Tuning a nanobody against an IreB family protein

The target is an IreB family regulatory phosphoprotein from Bacillota: MPSSPNETRRFPLVRDQLRAAAIRRSFQLAYEALREKGYEPIDQLIGYLMSGDPAYVTSHRGARSAMRQFARDELIEELLRYYFEGEA

The starting nanobody, numbered sequentially along its chain: QVQLVESGGGLVQPGGSLRLSCAASGFTLNDFWMYWVRQAPGKGPEWLSHMVPHTNDTKYTDSVKGRFTISRDNAKNTLYLQMNSLKPDDTAVYYCVAMQYGEDLIEYWGQGTQVTVSS

Co-folded model of the target and the binder:
Amino acid sequence: MPSSPNETRRFPLVRDQLRAAAIRRSFQLAYEALREKGYEPIDQLIGYLMSGDPAYVTSHRGARSAMRQFARDELIEELLRYYFEGEA
Amino acid sequence: QVQLVESGGGLVQPGGSLRLSCAASGFTLNDFWMYWVRQAPGKGPEWLSHMVPHTNDTKYTDSVKGRFTISRDNAKNTLYLQMNSLKPDDTAVYYCVAMQYGEDLIEYWGQGTQVTVSS
Repeated sequence: MPSSPNETRRFPLVRDQLRAAAIRRSFQLAYEALREKGYEPIDQLIGYLMSGDPAYVTSHRGARSAMRQFARDELIEELLRYYFEGEA
Repeated sequence: QVQLVESGGGLVQPGGSLRLSCAASGFTLNDFWMYWVRQAPGKGPEWLSHMVPHTNDTKYTDSVKGRFTISRDNAKNTLYLQMNSLKPDDTAVYYCVAMQYGEDLIEYWGQGTQVTVSS
């Protein structure tokens, strides 16, 4: 039986935390996978974020698949939140 | 149609071990971000661990790192949490959560399984 709508709403802050954790891990996975394949990861990630072309992110270790599950504006939003609100 | 069913909770002494299972039906577990979340009495819910879809990549919150292991059996469409060196502070309801991100968020929660660690 699927959860009722009221049950899913009782944990809204956790939903945000789960998405943020997934986005942060996807960035870290992509960074590591790109380095292992000999790319400069920051340059490649900028290329992806600016263009939307997933070829910038290696398929190694599933990095491309992980990154593609999020809209680019969601990825950028989490980067900004981490910069301003994360380890502050 | 869509279900996540946790099992394996129970009463255990400090230092003990439990293995939680989360059986999924109605969707392919490997296509989703899979999470374990717990809620201790009087506290808010706490993210513990997740697995990245289509990979074996995992991450853990600091309080369980080294003691808990998340894993997935795609043939059985089941997620696991192996919990070792259990402490009274691990007492909580444990939830299995599936998330698929994109234009529309798909979010499924199990009903939870109780874990009680007491001497």

All structures and binding effects described here are computed estimates, and it would take experiments to confirm them.

The first trial makes two mutations in the nanobody, T58A in CDR2 and M99D in CDR3. Thr58 only grazes the target's Arg25, while Met99 packs against the target's Arg15. Predicted affinity is much lower, and the variant has no reliable bound pose. An aspartate near an arginine sounds attractive, but it may be a poor substitute for methionine's long nonpolar surface. Either mutation could be responsible, and the starting sequence remains the working design.

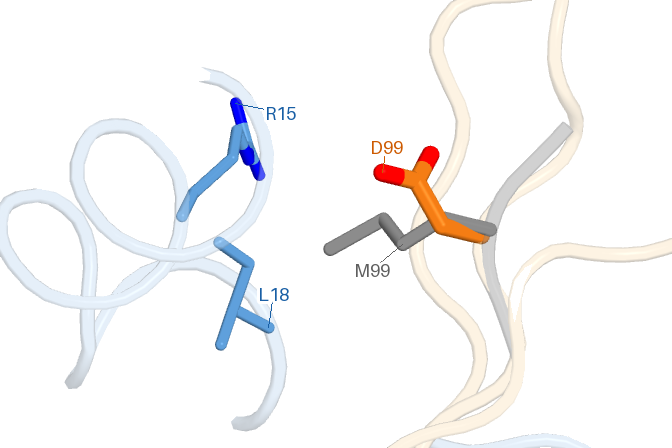
M99D, overlaid on the earlier pose near the target's Arg15 and Leu18, with the old side chain gray, the new one orange and target residues blue. Dashes in these pictures mark polar contacts in a single prediction; some don't hold up in repeat predictions, and the text doesn't count them.

Next, Y35Q and Y101Q turn two tyrosines into glutamines. Tyr35 in CDR1 packs on the target's Leu18 and hydrogen-bonds to its backbone, and Tyr101 in CDR3 lies against the target's Arg19, Ala22, Gln69 and Phe70. The modelled interface deteriorates badly, leaving no dependable pose. Glutamine can form hydrogen bonds, but it probably cannot cover this partly hydrophobic surface as the rings do.

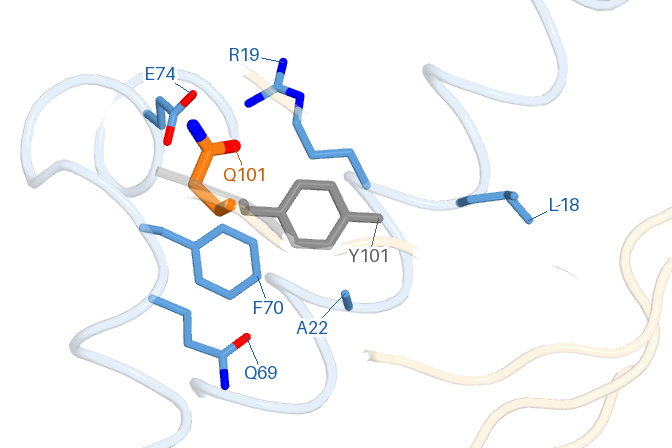
Y101Q, overlaid on the earlier pose among the target's Leu18, Arg19, Ala22, Gln69 and Phe70.

Y35H tries a smaller ring in place of the tyrosine on Leu18, together with P53F in CDR2, where the proline brushes the target's Gln69. Computed binding goes down. Phe53 reaches the target's Ser65, Ala66 and Gln69, but His35 keeps only the packing on Leu18, and the nanobody's framework loses contacts with the target's Phe11. The missing hydrogen bond may outweigh the added surface.

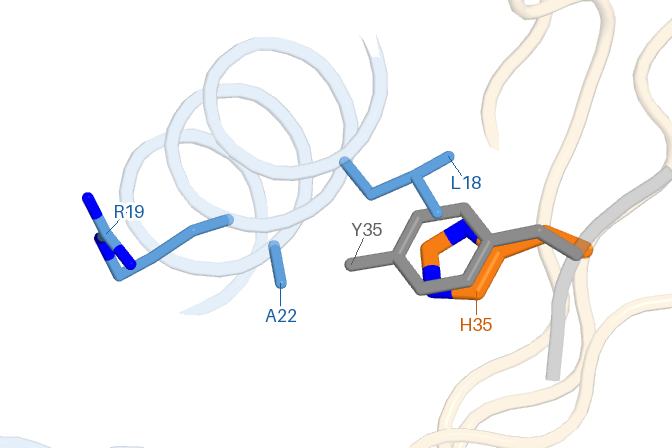
Y35H beside the target's Leu18, Arg19 and Ala22.

The following trial pairs D31S with L105D. Asp31 in CDR1 hardly meets the target's Gln69, and Leu105 in CDR3 packs on Arg15. Predicted affinity is essentially unchanged. Ser31 has no lasting contact, and Asp105 swaps the packing for a salt bridge with the target's Arg19. This looks like an even trade, and the working design stays as it is.

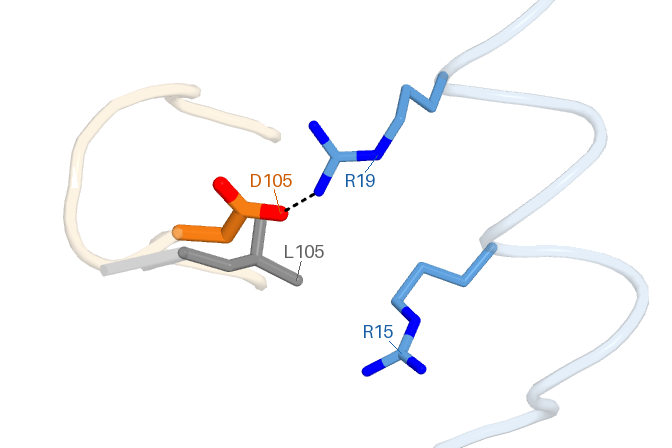
L105D with the target's Arg15 and Arg19.

H54G and T55G remove two adjacent side chains from CDR2. His54 has no consistent contact, and Thr55 skims the target's loop at Arg61 and Gly62. The modelled interface improves. Both glycines touch that loop only lightly, but the nanobody's Trp33 now packs on Ala66, and its Val52 and Asp57 on the target's Leu29. Glycine allows backbone angles that other residues resist, so the pair may let CDR2 settle closer, at the price of some framework contacts. Both mutations enter the working design.

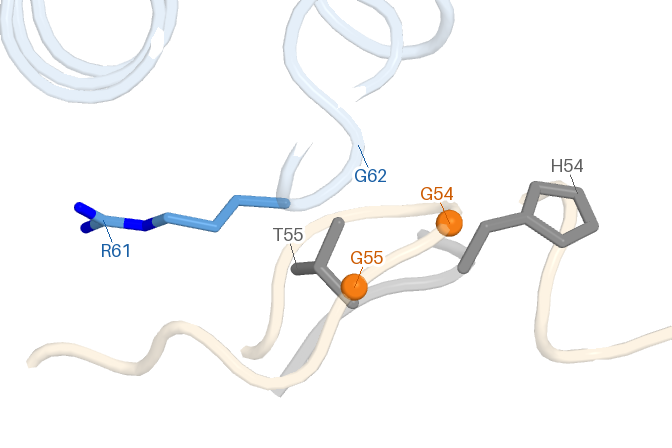
H54G and T55G next to the target's Arg61 and Gly62.

On this background come V52I and P53A. Val52 rests on the target's Leu29, and Pro53 now sits against Ala66. The result is a large predicted loss. Ile52 still meets Leu29, but Ala53 merely grazes Gln69, and the recently gained contacts of Trp33 and Asp57 disappear. Extra bulk at 52, the loss of proline's rigidity, or both may unseat the loop.

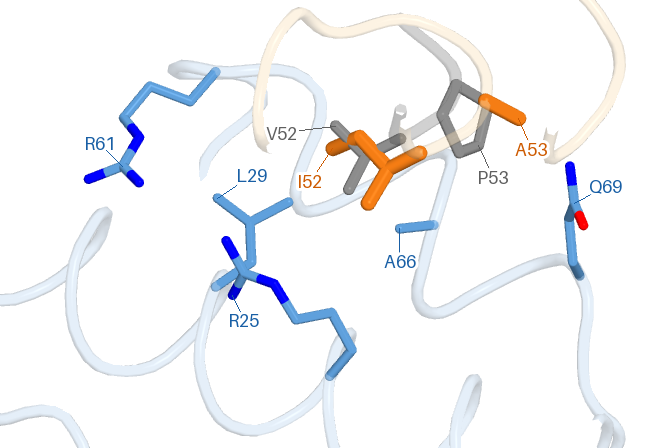
V52I and P53A with the target's Arg25, Leu29, Arg61, Ala66 and Gln69.

G55S adds a small side chain where the glycine skims Arg61 and Gly62. It comes with E107P in CDR3, where the glutamate packs on the target's Thr8 and Arg15 and forms a salt bridge with the latter. This variant is a far poorer predicted binder. Ser55 hydrogen-bonds to the backbone of Arg61, but Pro107 keeps just a faint touch on Thr8, and the pose shifts. Losing the salt bridge is a plausible cause, though the serine may contribute.

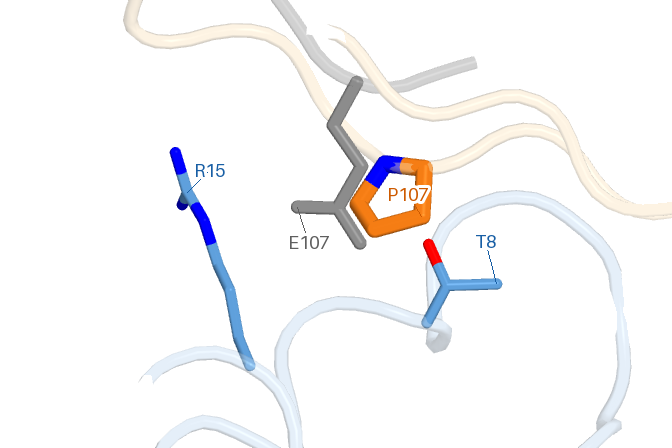
E107P near the target's Thr8 and Arg15.

P53R and Y101F follow. Pro53 packs on Ala66, while Tyr101 now covers the target's Leu18, Arg19, Ala22 and Phe70, with backbone hydrogen bonds involving Arg19 and Gln69. Computed binding goes down steeply. Phe101 keeps the packing without the hydrogen bonds, and Arg53 lies on Gln69 instead of Ala66. Those missing bonds could matter, as could adding a positive charge near an arginine-rich face.

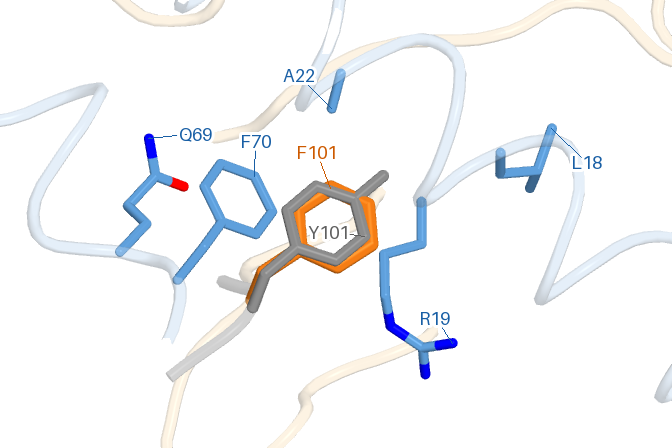
Y101F among the target's Leu18, Arg19, Ala22, Gln69 and Phe70.

The next trial combines W33Y and P53T. Trp33 in CDR1 spans the target's Ala22, Arg25, Ala66 and Phe70 and hydrogen-bonds to Gln69, with Pro53 also on Ala66. Predicted affinity is far lower, and no convincing pose emerges. Tyrosine probably cannot reproduce both the breadth of the indole and the placement of its hydrogen bond, although the proline's removal is an equally untested explanation.

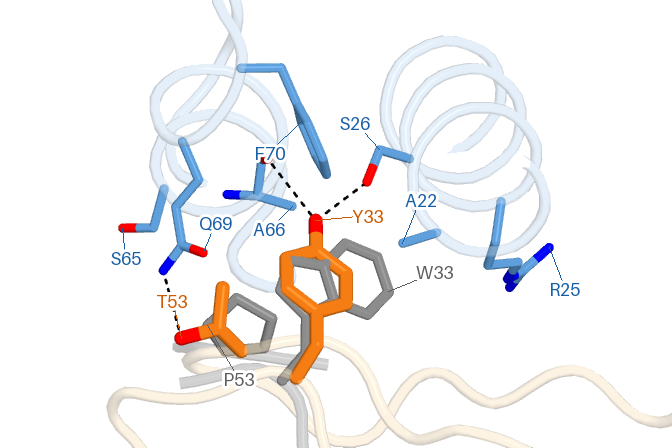
W33Y and P53T with the target's Ala22, Arg25, Ala66, Gln69 and Phe70.

V52W, on its own, replaces the valine on the target's Leu29 with the largest side chain available. The predicted loss is severe, with no trustworthy placement of the nanobody. A hydrophobic partner is evidently not enough, since the space seems too tight for an indole.

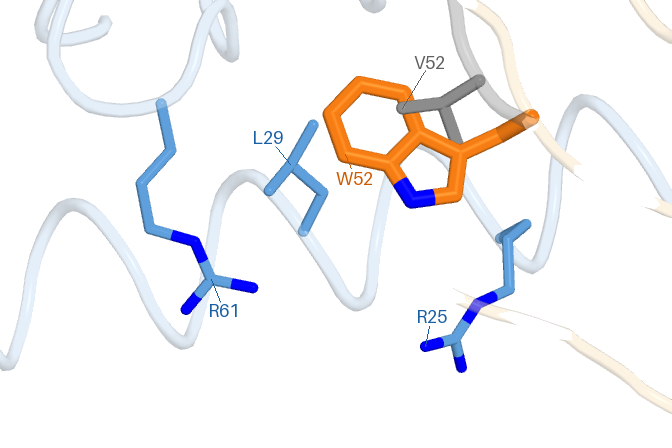
V52W near the target's Arg25, Leu29 and Arg61.

G55E puts a negative charge where the glycine lightly touches the target's Arg61 and Gly62. The modelled interface deteriorates. Glu55 packs on both but forms no salt bridge, while Trp33 loses Ala66 and Asp57 loses Leu29. Those contacts arrived with the glycines, which suggests that a side chain here hinders the close fit of CDR2.

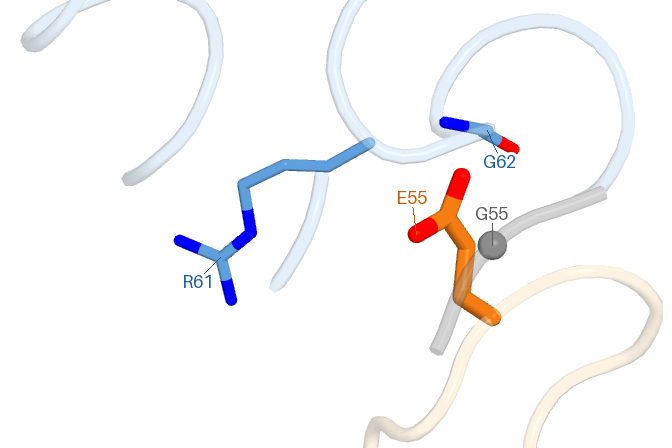
G55E beside the target's Arg61 and Gly62.

V52L and Y101W enlarge two residues at once: the valine on Leu29, and the tyrosine over Leu18, Arg19, Ala22 and Phe70. Together they make a poorer predicted binder. Trp101 extends its packing to Arg15 but lacks the tyrosine's hydrogen bonds. Leu52 lies against Arg25 instead of Leu29, and Trp33 and Asp57 again lose their contacts with Ala66 and Leu29. The larger residues appear to gain surface at the expense of fit.

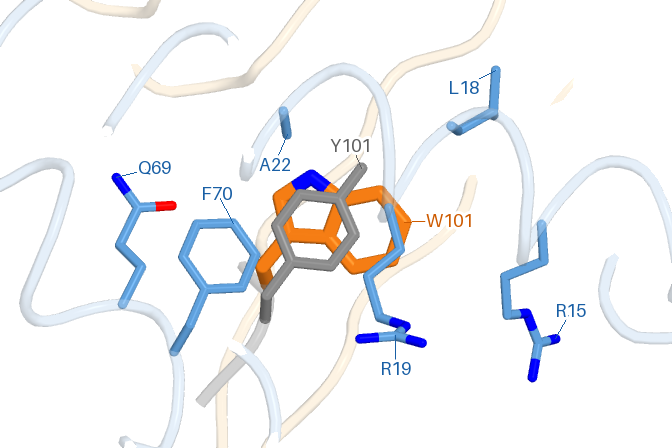
Y101W with the target's Arg15, Leu18, Arg19, Ala22, Gln69 and Phe70.

Y101R changes only the tyrosine that covers the target's Leu18, Arg19, Ala22 and Phe70. Computed binding goes down sharply, and the complex has no credible pose. Arginine likely suits this spot poorly on two counts, giving up the aromatic ring and bringing a positive charge toward Arg19.

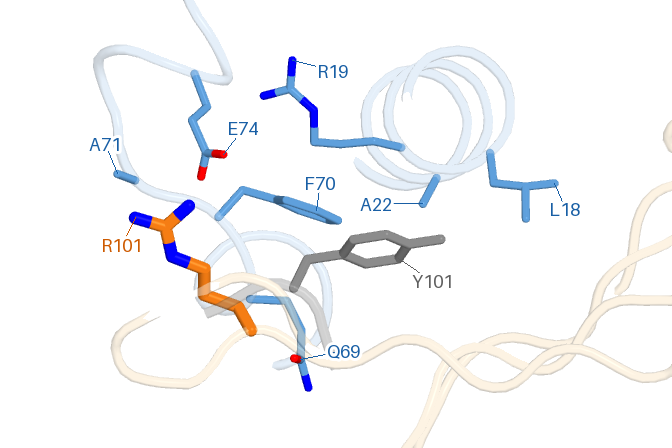
Y101R among the target's Leu18, Arg19, Ala22, Gln69, Phe70 and Glu74.

Q100L alters the neighboring CDR3 residue, a glutamine in marginal contact with the target's Gln69. Predicted affinity is higher. Leu100 packs against Gln69, although the framework's Gln39 and Tyr95 lose their contacts with the target's Phe11 and Arg10. Leucine may cover the carbon portion of Gln69 without burying polar groups of its own. The mutation joins the working design.

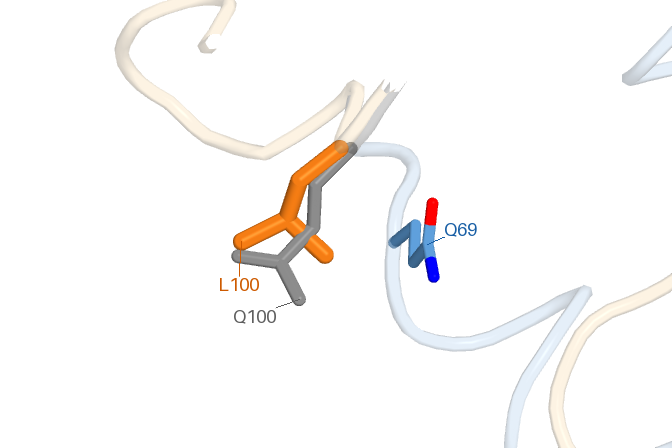
Q100L next to the target's Gln69.

Y35M returns to CDR1, where the tyrosine by now only brushes the target's Leu18 and Ala22. The modelled interface deteriorates greatly. Met35 packs on Leu18 and other contacts appear, but the nanobody's Trp47 leaves Val14, Pro53 leaves Ala66, and Thr58 loses a backbone hydrogen bond with Arg25. Tyr35 may therefore matter more for supporting the binding surface than for its own contacts.

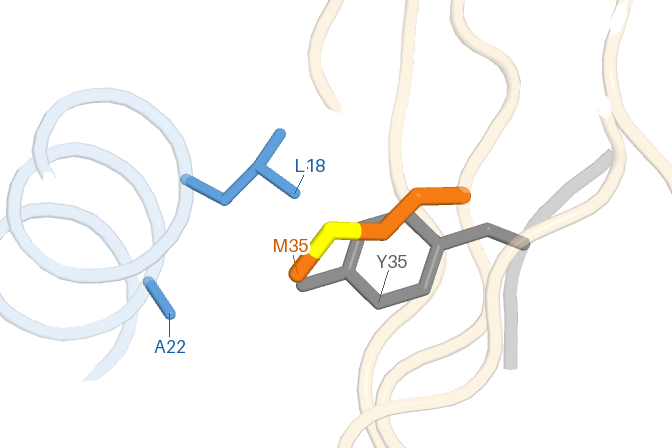
Y35M near the target's Leu18 and Ala22.

Y35W puts a larger ring at that same lightly touching position, alongside H50K in CDR2, where the histidine packs on the target's Arg25. This brings a heavy predicted loss and no reliable pose. Tryptophan could crowd the interface and lysine could repel Arg25, but the trial cannot separate the two.

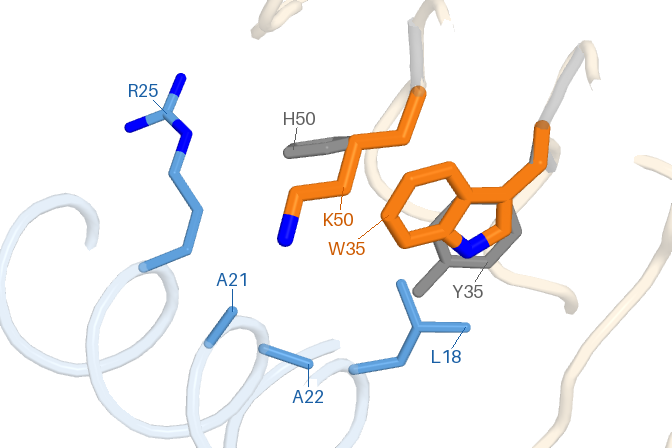
H50K and Y35W, overlaid on the earlier pose near the target's Leu18, Ala21, Ala22 and Arg25.

Y101F, this time alone, removes the hydroxyl from the tyrosine that packs on Leu18, Arg19, Ala22 and Phe70 and has a backbone hydrogen bond with Gln69. Computed binding goes down. Phe101 keeps that bond and most of the packing but no longer reaches Leu18. The hydroxyl may help position the ring, though the contacts do not show how.

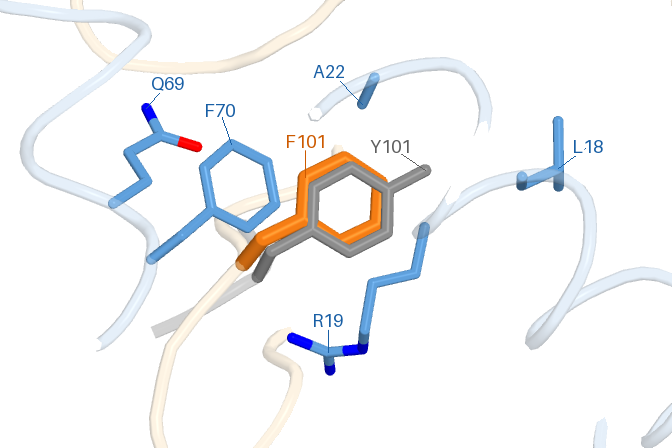
Y101F alone, with the target's Leu18, Arg19, Ala22, Gln69 and Phe70.

The best design overall carries H54G, T55G and Q100L. It is a far better predicted binder than the starting nanobody, with moderate confidence in its modelled interface.

Its sequence is: QVQLVESGGGLVQPGGSLRLSCAASGFTLNDFWMYWVRQAPGKGPEWLSHMVPGGNDTKYTDSVKGRFTISRDNAKNTLYLQMNSLKPDDTAVYYCVAMLYGEDLIEYWGQGTQVTVSS

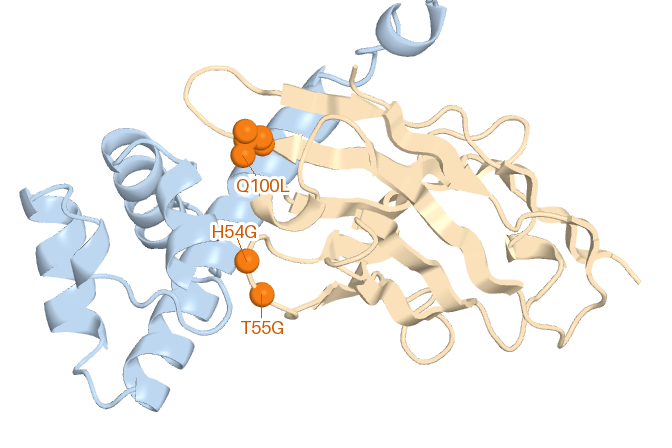
The final complex, with the target pale blue, the nanobody pale orange and the side chains that differ from the start as orange spheres.

For this target, the predictions favor aromatic cover on its helical surface. Tyrosine at nanobody position 101, over the target's Leu18, Arg19, Ala22 and Phe70, beats both phenylalanine and arginine in direct comparisons. Trp33 covers Ala22, Arg25 and Ala66, Trp47 covers Val14 and Leu18, and Tyr35 seems worth keeping despite its light contact. The target's Gln69 takes hydrogen bonds from the nanobody's Trp33 and nearby backbone, and is best flanked by a nonpolar residue such as leucine at 100.

In CDR2, the predictions favor compactness: valine at 52 against the target's Leu29, proline at 53 against Ala66, and glycines at 54 and 55 beside the loop at Arg61. The target's arginines are met by acids, with Asp57 bridging Arg25 and Arg61 and Glu107 bridging Arg15, but the acids tried at other positions bring no predicted gain. The changes to avoid are added bulk in CDR2, new positive charges near those arginines, and polar replacements for the central aromatic rings, bearing in mind that several of these were tested only in pairs.